Binder substitutions against a lysine--tRNA ligase

The target is lysine--tRNA ligase from a Chloroflexota bacterium, possibly a single domain of it.

Target sequence: MPAEAADLHADQRRFLARLADRVRSAAGAPDSGDDWQSLIFDIARAEDVPPRRAFEAIYLAFLGRPNGPRAGWLLASLDRGFVRERAWEASGWTAAGPPERLPVGG

Starting minibinder: SEEEKEALEKILERANKIAFALYDRKDPESKKLAFKFAAFIKEFMDVEKVTRESLEKAIALDRELLAEARRVAGDDPKILALLN

Predicted starting complex, target first:
């Protein structure tokens, strides 16, 4: 986990938790960068998190910096299980460390 | 400068709102434009690195994207309110 994940705010942690949940439960999980971008927008809209803050959350959790490539393309380039696991871990990241467990097994 | 950061922040704030309003329309053309706004936001979101030159580029690209939004969705009251 990048150290910069400690910079995540509550709304961004909520976004990442939902991303992990959606990746876990998606029967037709996103395949293309555009499909992932749509998923990011769906979650951001449902949680009322501005796209800029959703992108920042992804970049902090996965790259350890506040910026990066197109977020949908970044996630499309990564293993789906890793995306789920990292998003969940970052959603619960505090000064005390990562969340205890993923909400549902692997 | 702080003034340049504030100007860029306002541009990005509006871009966030327009991107959502476009995405909410759900048609392929509006979604594609929402993703163009997303790319714009991603390119300029590190406001701490703003320079006069980068702000000028952001203003120009913002103007182009706003014109596209008016063409694609200028009859949408939510979009029109954000463009004005």
């Amino acid at each position: 986990m990048p150290a910069e994940a400690a910079d995540l705010h509550a709304d961004q942690r909520r976004f990442l938790a939902r991303l992990a949940d959606r990746v876990r439960s998606a029967a037709g999980a996103p395949d293309s960068g555009d499909d992932w971008q749509s998923l990011i927008f769906d979650i951001a809209r449902a949680e009322d998190v501005p796209p800029r803050r959703a992108f920042e959350a992804i970049y902090l959790a996965f790259l350890g910096r506040p910026n990066g490539p197109r977020a949908g393309w970044l996630l499309a380039s990564l293993d789906r299980g890793f995306v789920r696991e990292r998003a969940w871990e970052a959603s619960g990241w505090t000064a005390a460390g990562p969340p205890e467990r993923l909400p549902v097994g692997g | 400068s702080e003034e340049e950061k504030e100007a860029l922040e306002k541009i990005l704030e509006r871009a966030n709102k327009i991107a959502f309003a476009l995405y909410d329309r759900k048609d392929p053309e509006s979604k594609k434009l929402a993703f163009k706004f997303a790319a714009f936001i991603k390119e300029f979101m590190d406001v701490e690195k703003v320079t006069r030159e980068s702000l000028e580029k952001a203003i120009a690209l913002d103007r182009e994207l706003l014109a596209e939004a008016r063409r694609v969705a200028g009859d949408d009251p939510k979009i029109l309110a954000l463009l004005n």

All structures and effects described here are computed predictions of the binding interface, not measurements.

What happens when the binder receives F20->M in helix 1 and K49->G in a loop?

Result: Predicted affinity rises sharply, and this design becomes the template. The flexible methionine keeps phenylalanine's contacts with target F41, A44, R45 and P51, but leaves V49 and P50. Binder position 49 makes no lasting contact before or after. Elsewhere, binder Y23 and K31 gain contacts with target S38, and binder F35 with target D34, while binder K42 leaves target Y59. Methionine may let the helices settle better, but neither substitution can be credited alone.

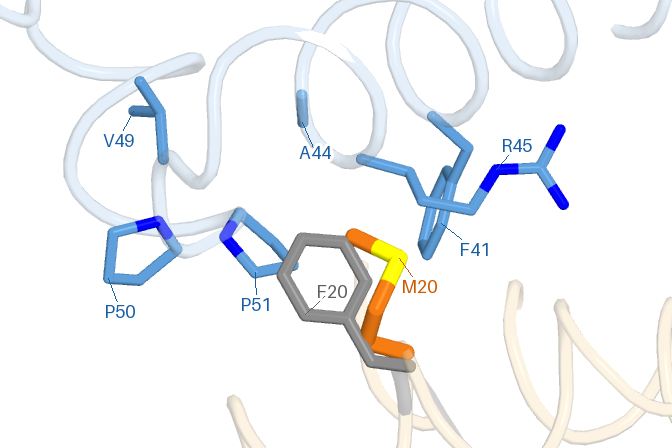
F20->M beside target F41, A44, R45, V49, P50 and P51, with the old side chain gray, the new one orange and the target's residues blue. Only one of the repeated predictions is pictured each time, with dashes for its possible hydrogen bonds; some don't hold up in repeat predictions, and the text doesn't count them.

What do I41->V in helix 2 and V47->T in the following loop do?

Result: The variant is predicted to bind far more weakly, with no reliable placement on the target. In the template, binder I41 rests against target R52 and F55, while binder V47 only grazes R52. One substitution trims a nonpolar contact and the other adds a hydroxyl at the edge, and this round cannot separate them.

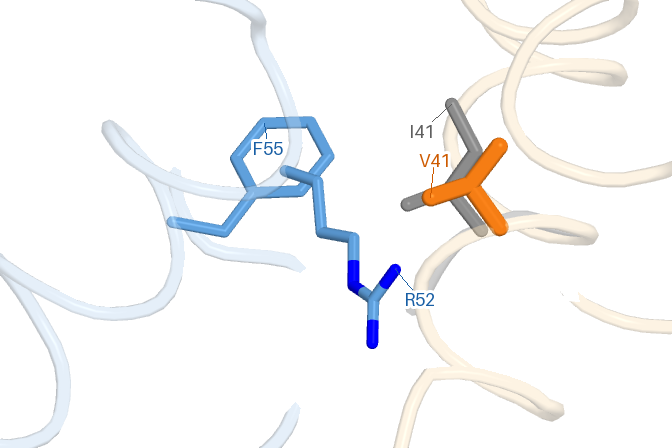
I41->V with target R52 and F55.

How does the binder respond to A19->S and D24->A, both in helix 1?

Result: Predicted affinity falls steeply, and the binding mode becomes uncertain. Binder A19 lies against the ring of target F41, where a polar serine may be unwelcome. Binder D24 forms a salt bridge with target R45, which alanine cannot make. Either change could be responsible.

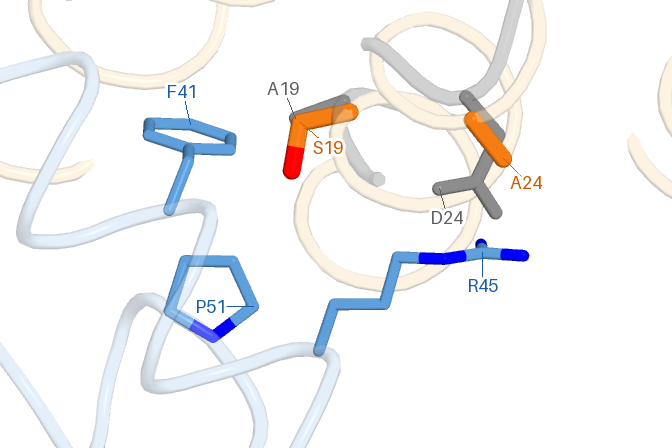
A19->S and D24->A near target F41, R45 and P51.

What is the effect of I41->Y in helix 2?

Result: Predicted affinity is much lower, and no dependable complex emerges. Isoleucine fits against target R52 and F55 with a compact, branched side chain. Tyrosine could in principle stack with either, but its long, rigid ring probably needs more room than this site offers.

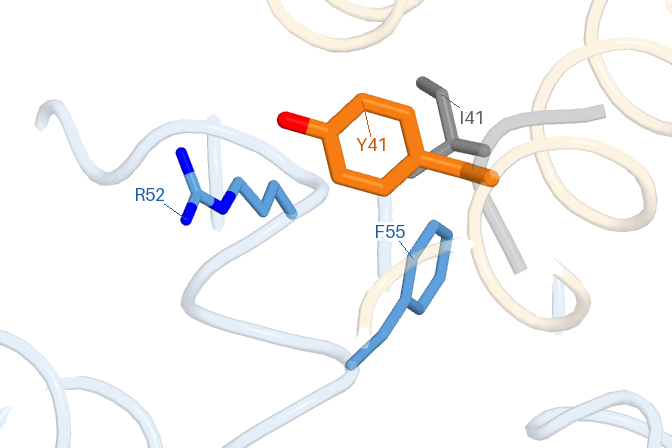
I41->Y beside target R52 and F55.

What follows from K31->E and K42->L, both in helix 2?

Result: The pair lowers predicted affinity greatly and leaves the binder's position unresolved. In the template, binder K31 hydrogen-bonds to target S38, and binder K42 lies along target P69 and R70. Glutamate reverses the charge at the first site and leucine removes the polar tip at the second, so the cause is ambiguous.

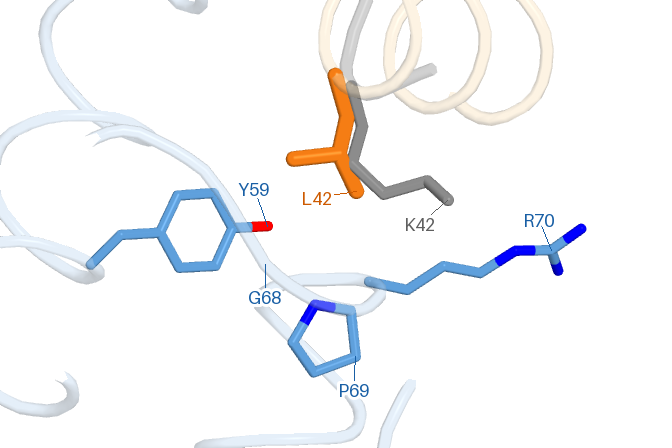
K42->L near target Y59, G68, P69 and R70.

What does I41->V do on its own?

Result: Predicted affinity again drops a long way, with no trustworthy pose, so this substitution needs no help from V47->T to cause a large loss. Valine is just one carbon smaller than isoleucine. Taken with the tyrosine variant, this suggests that the space beside target R52 and F55 needs a close fit.

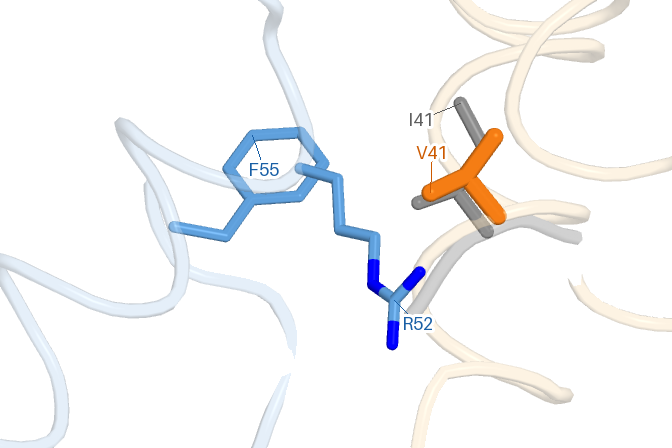
The single substitution I41->V against target R52 and F55.

How does the loop substitution V47->N fare?

Result: The binder is predicted to bind more weakly. Valine's light touch on target R52 is gone, asparagine finds no regular partner, and the distant hydrogen bond from binder K31 to target S38 also disappears. A polar side chain here may alter the loop enough to shift the binder.

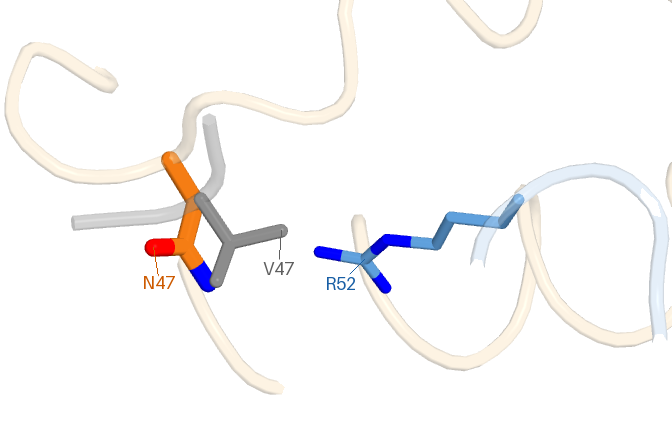
V47->N near target R52.

What comes of D24->P in helix 1 with K31->Y in helix 2?

Result: Predicted affinity is far lower, and the complex cannot be modelled with confidence. Proline gives up the salt bridge to target R45 and, lacking a backbone amide hydrogen, may distort the helix. Tyrosine puts a bulky ring where lysine hydrogen-bonded to target S38. Their separate effects are unknown.

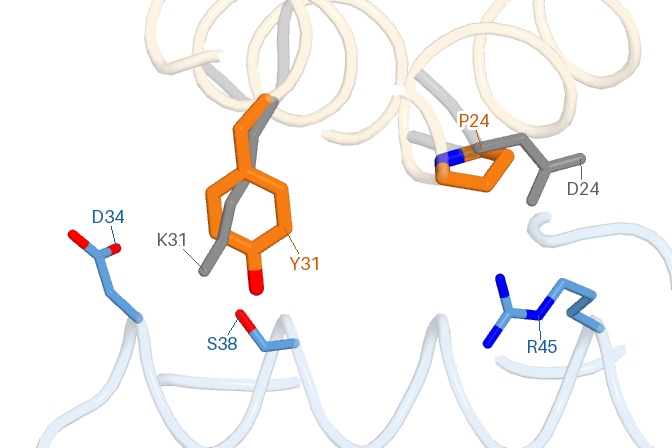
K31->Y and D24->P, laid onto the template's pose, with target D34, S38 and R45.

What happens with A34->I in helix 2?

Result: Predicted affinity falls heavily, and the binder has no well-defined place on the target. Binder A34 only brushes target F41, but a faint contact need not mean spare room. The branched isoleucine may crowd that ring or the binder's own neighboring helix.

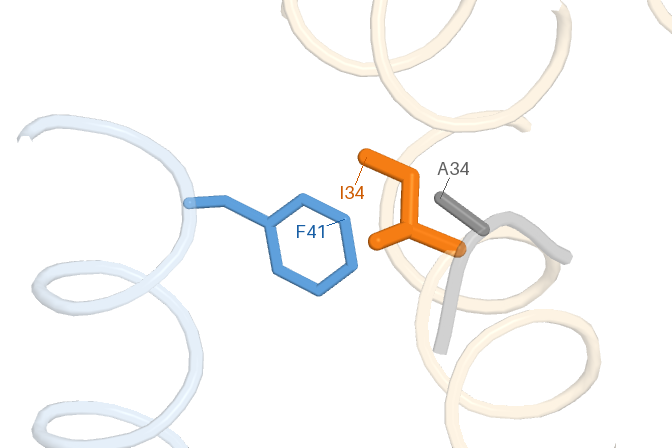
A34->I next to target F41.

What does L12->A in helix 1 change?

Result: The variant is predicted to bind much more weakly. Leucine and alanine both make only marginal contact with target R52, so the direct contacts do not explain the loss. Binder N16 loses touch with target P50, and binder K31 loses its hydrogen bond to target S38. Leucine may help hold the binder's helices in position.

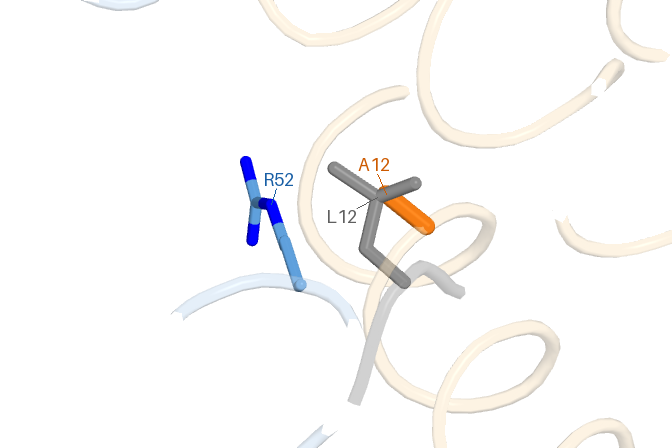
L12->A near target R52.

How do M45->Q at the end of helix 2 and V47->Y in the loop affect binding?

Result: Predicted affinity drops steeply, and no convincing pose remains. Binder M45 spreads across target R52, F55, E56 and Y59, and its backbone hydrogen-bonds to R52. Glutamine has similar length, but its polar amide may suit the aromatic rings poorly. Tyrosine also adds bulk where valine skimmed R52, so the loss cannot be assigned to either.

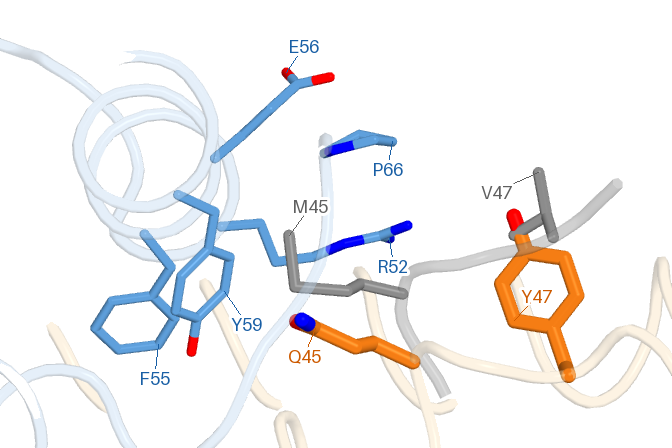
M45->Q and V47->Y with target R52, F55, E56, Y59 and P66.

What about N16->E in helix 1 together with F35->D in helix 2?

Result: Predicted affinity is much lower. Binder E16 leaves target P50, but keeps asparagine's contacts with P51 and R52, including the hydrogen bond to the R52 backbone, and adds a salt bridge to R52. Binder D35 gives up phenylalanine's contacts with target D34, Q37, S38 and F41, and brings a negative charge close to D34.

Elsewhere, binder Y23 loses its hydrogen bonds to target S38 and D42, while binder K42 gains one to the backbone of target G68. Lost packing and charge repulsion plausibly outweigh the new bonds, though neither substitution is isolated.

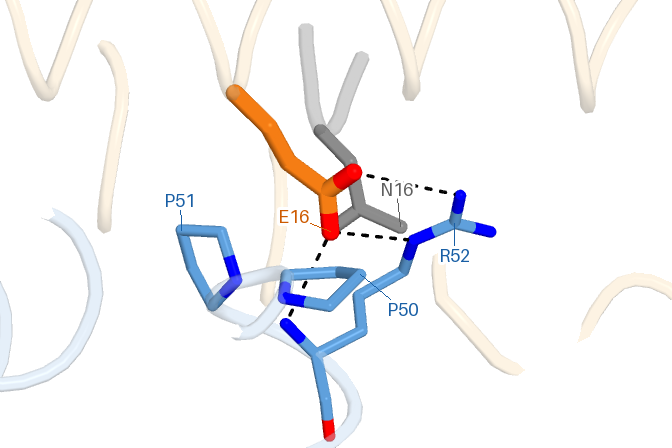
N16->E beside target P50, P51 and R52.

What do D24->G in helix 1 and M45->G in helix 2 do together?

Result: The design is predicted to bind far more weakly, and its docking is unclear. The side chain that pairs with target R45 is removed, as is the one covering target R52, F55, E56 and Y59. Glycine also tends to loosen helices, so lost contacts and a less stable fold could both contribute.

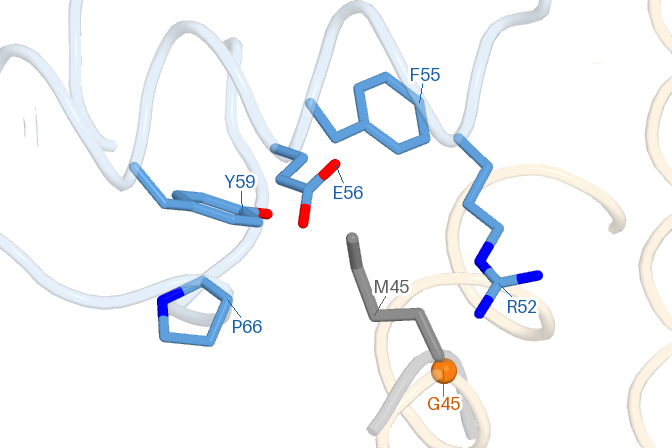
M45->G, laid onto the template's pose, with target R52, F55, E56, Y59 and P66.

What is the effect of F35->L in helix 2?

Result: Predicted affinity falls sharply, with no reliable pose. Leucine is still hydrophobic, but lacks the broad, flat face that phenylalanine presents to target D34, Q37, S38 and F41. The ring's size and shape appear to matter here.

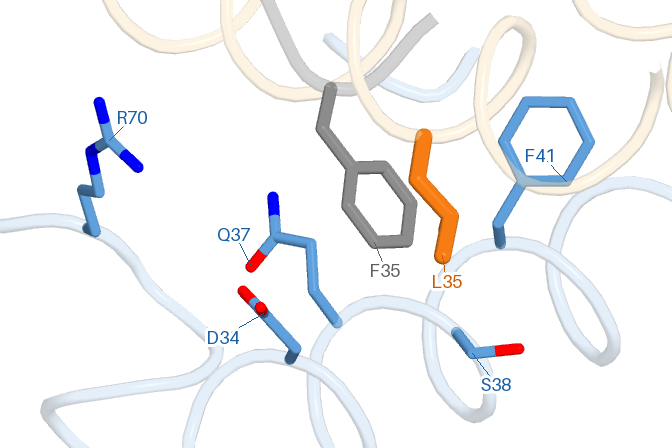
F35->L among target D34, Q37, S38, F41 and R70.

How does the binder fare with A19->G in helix 1 and K31->V in helix 2?

Result: Predicted affinity is greatly reduced, and the arrangement of the complex is in doubt. Glycine removes the methyl group that meets target F41, and valine cannot replace lysine's hydrogen bond to target S38. Both also favor helices less than the residues they replace, so either may contribute.

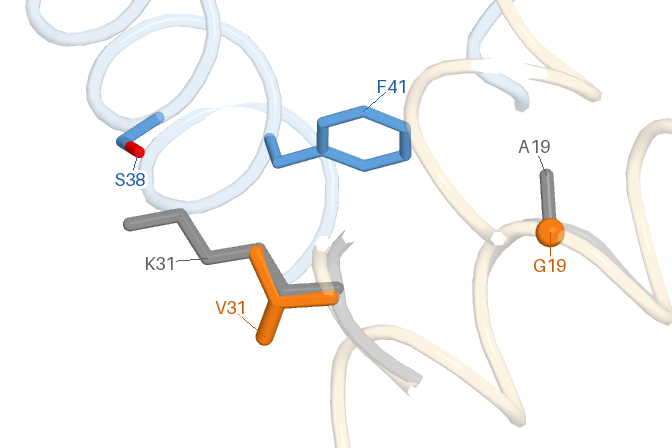
A19->G and K31->V with target S38 and F41.

What happens when helix 2 carries both F35->V and I41->V?

Result: Binding is predicted to be much weaker, without a credible pose. Both side chains shrink, one facing target D34, Q37, S38 and F41 and the other facing target R52 and F55. Since I41->V causes a large loss alone, this round says little about valine at binder position 35.

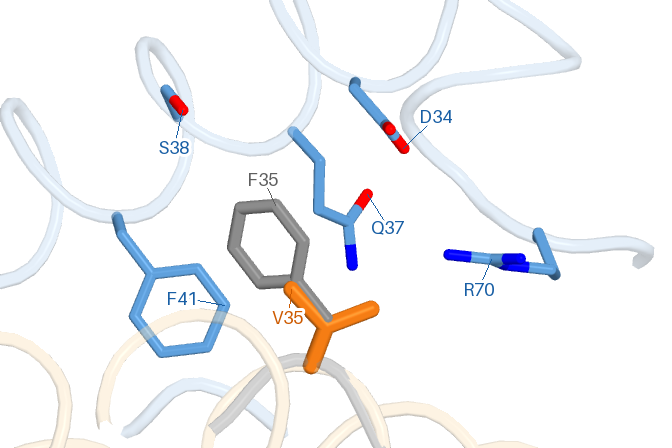
F35->V, laid onto the template's pose, with target D34, Q37, S38, F41 and R70.

What does A34->M do in helix 2?

Result: Predicted affinity is far lower, and the binder's placement is uncertain. Methionine is unbranched and flexible, yet fares as poorly as isoleucine where alanine just reaches target F41. Size therefore seems a likelier problem than branching.

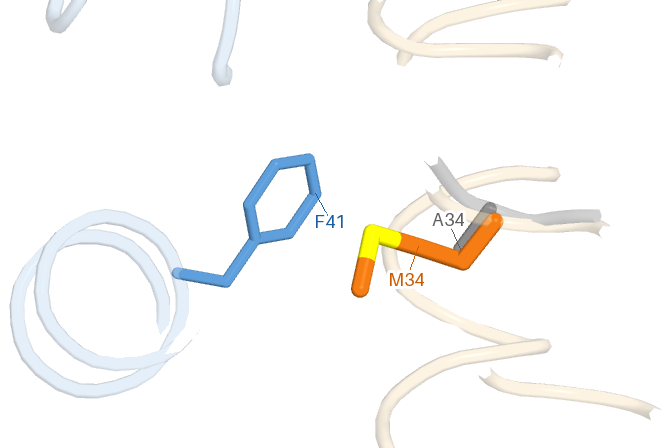
A34->M next to target F41.

What follows from K42->E in helix 2?

Result: Predicted affinity rises, and this variant becomes the template. Lysine lay against target P69 and R70. Glutamate leaves P69, keeps R70, reaches F55, and hydrogen-bonds to target Q37 and the backbone of A71. Binder D46 also gains a contact with target N67. A carboxylate can accept hydrogen bonds where lysine's amine cannot, and its charge probably suits the nearby arginine better.

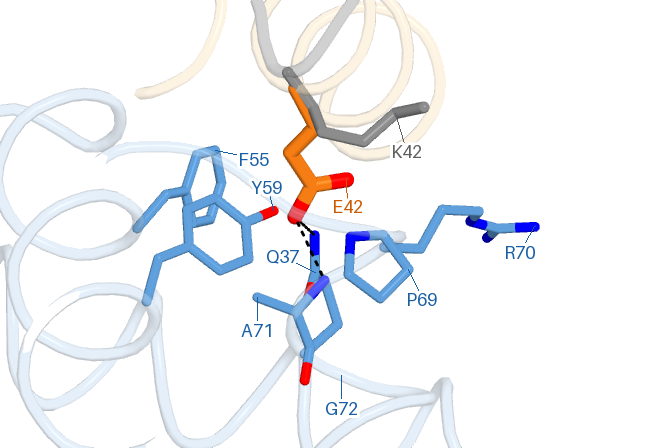
K42->E with target Q37, F55, Y59, P69, R70, A71 and G72.

How do K31->Q and E42->S in helix 2 compare with this template?

Result: Predicted affinity is lower, so neither is kept. Binder Q31 makes no steady contact where lysine hydrogen-bonded to target S38. Binder S42 finds a hydrogen bond to target Y59, but loses glutamate's contacts with Q37, F55, R70 and A71, probably because it is too short. Both changes may share in the decline.

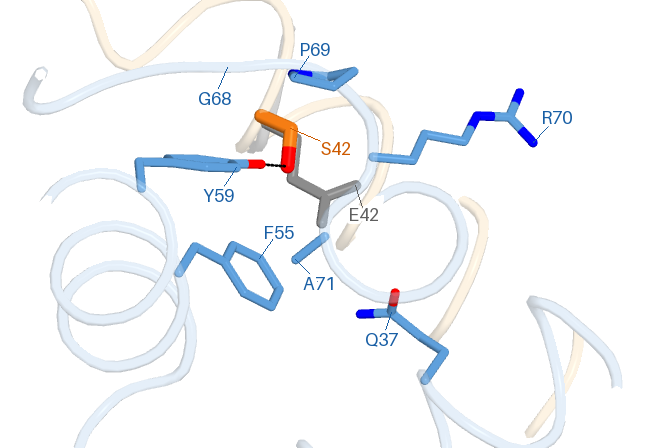
E42->S with target Q37, F55, Y59, G68, P69, R70 and A71.

The best design overall carries F20->M, K49->G and K42->E. It is predicted to bind far more tightly than the starting binder, with a confidently modelled interface.

Final sequence: SEEEKEALEKILERANKIAMALYDRKDPESKKLAFKFAAFIEEFMDVEGVTRESLEKAIALDRELLAEARRVAGDDPKILALLN

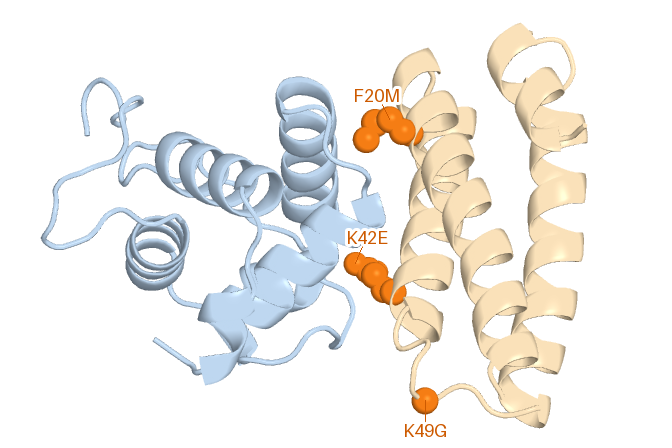
The whole final complex, with the target pale blue, the binder pale orange and the side chains that differ from the start as orange spheres.

For this target, the predictions favor closely fitted nonpolar side chains around its F41 and F55. On the binder, that means an aromatic ring at 35, isoleucine at 41 and a small alanine at 34, along with leucine at 12, probably for structural support. The best design also uses alanines at 19 and 38 and methionines at 20 and 45, though none is tested alone and M20 arrives together with G49.

Among polar residues, the clearest predicted preference is glutamate at binder position 42, accepting hydrogen bonds from target Q37 and the A71 backbone. The modelled interface also pairs binder E9 and N16 with target R52, binder D24 with target R45, binder Y23 with target S38 and D42, and binder K31 with target S38, although their individual contributions are unresolved.

The predictions argue against adding bulk at binder position 34, resizing I41, shrinking F35 or L12, and replacing V47 with asparagine. More tentatively, they disfavor a negative charge beside target D34 and glycine or proline at helical contact positions.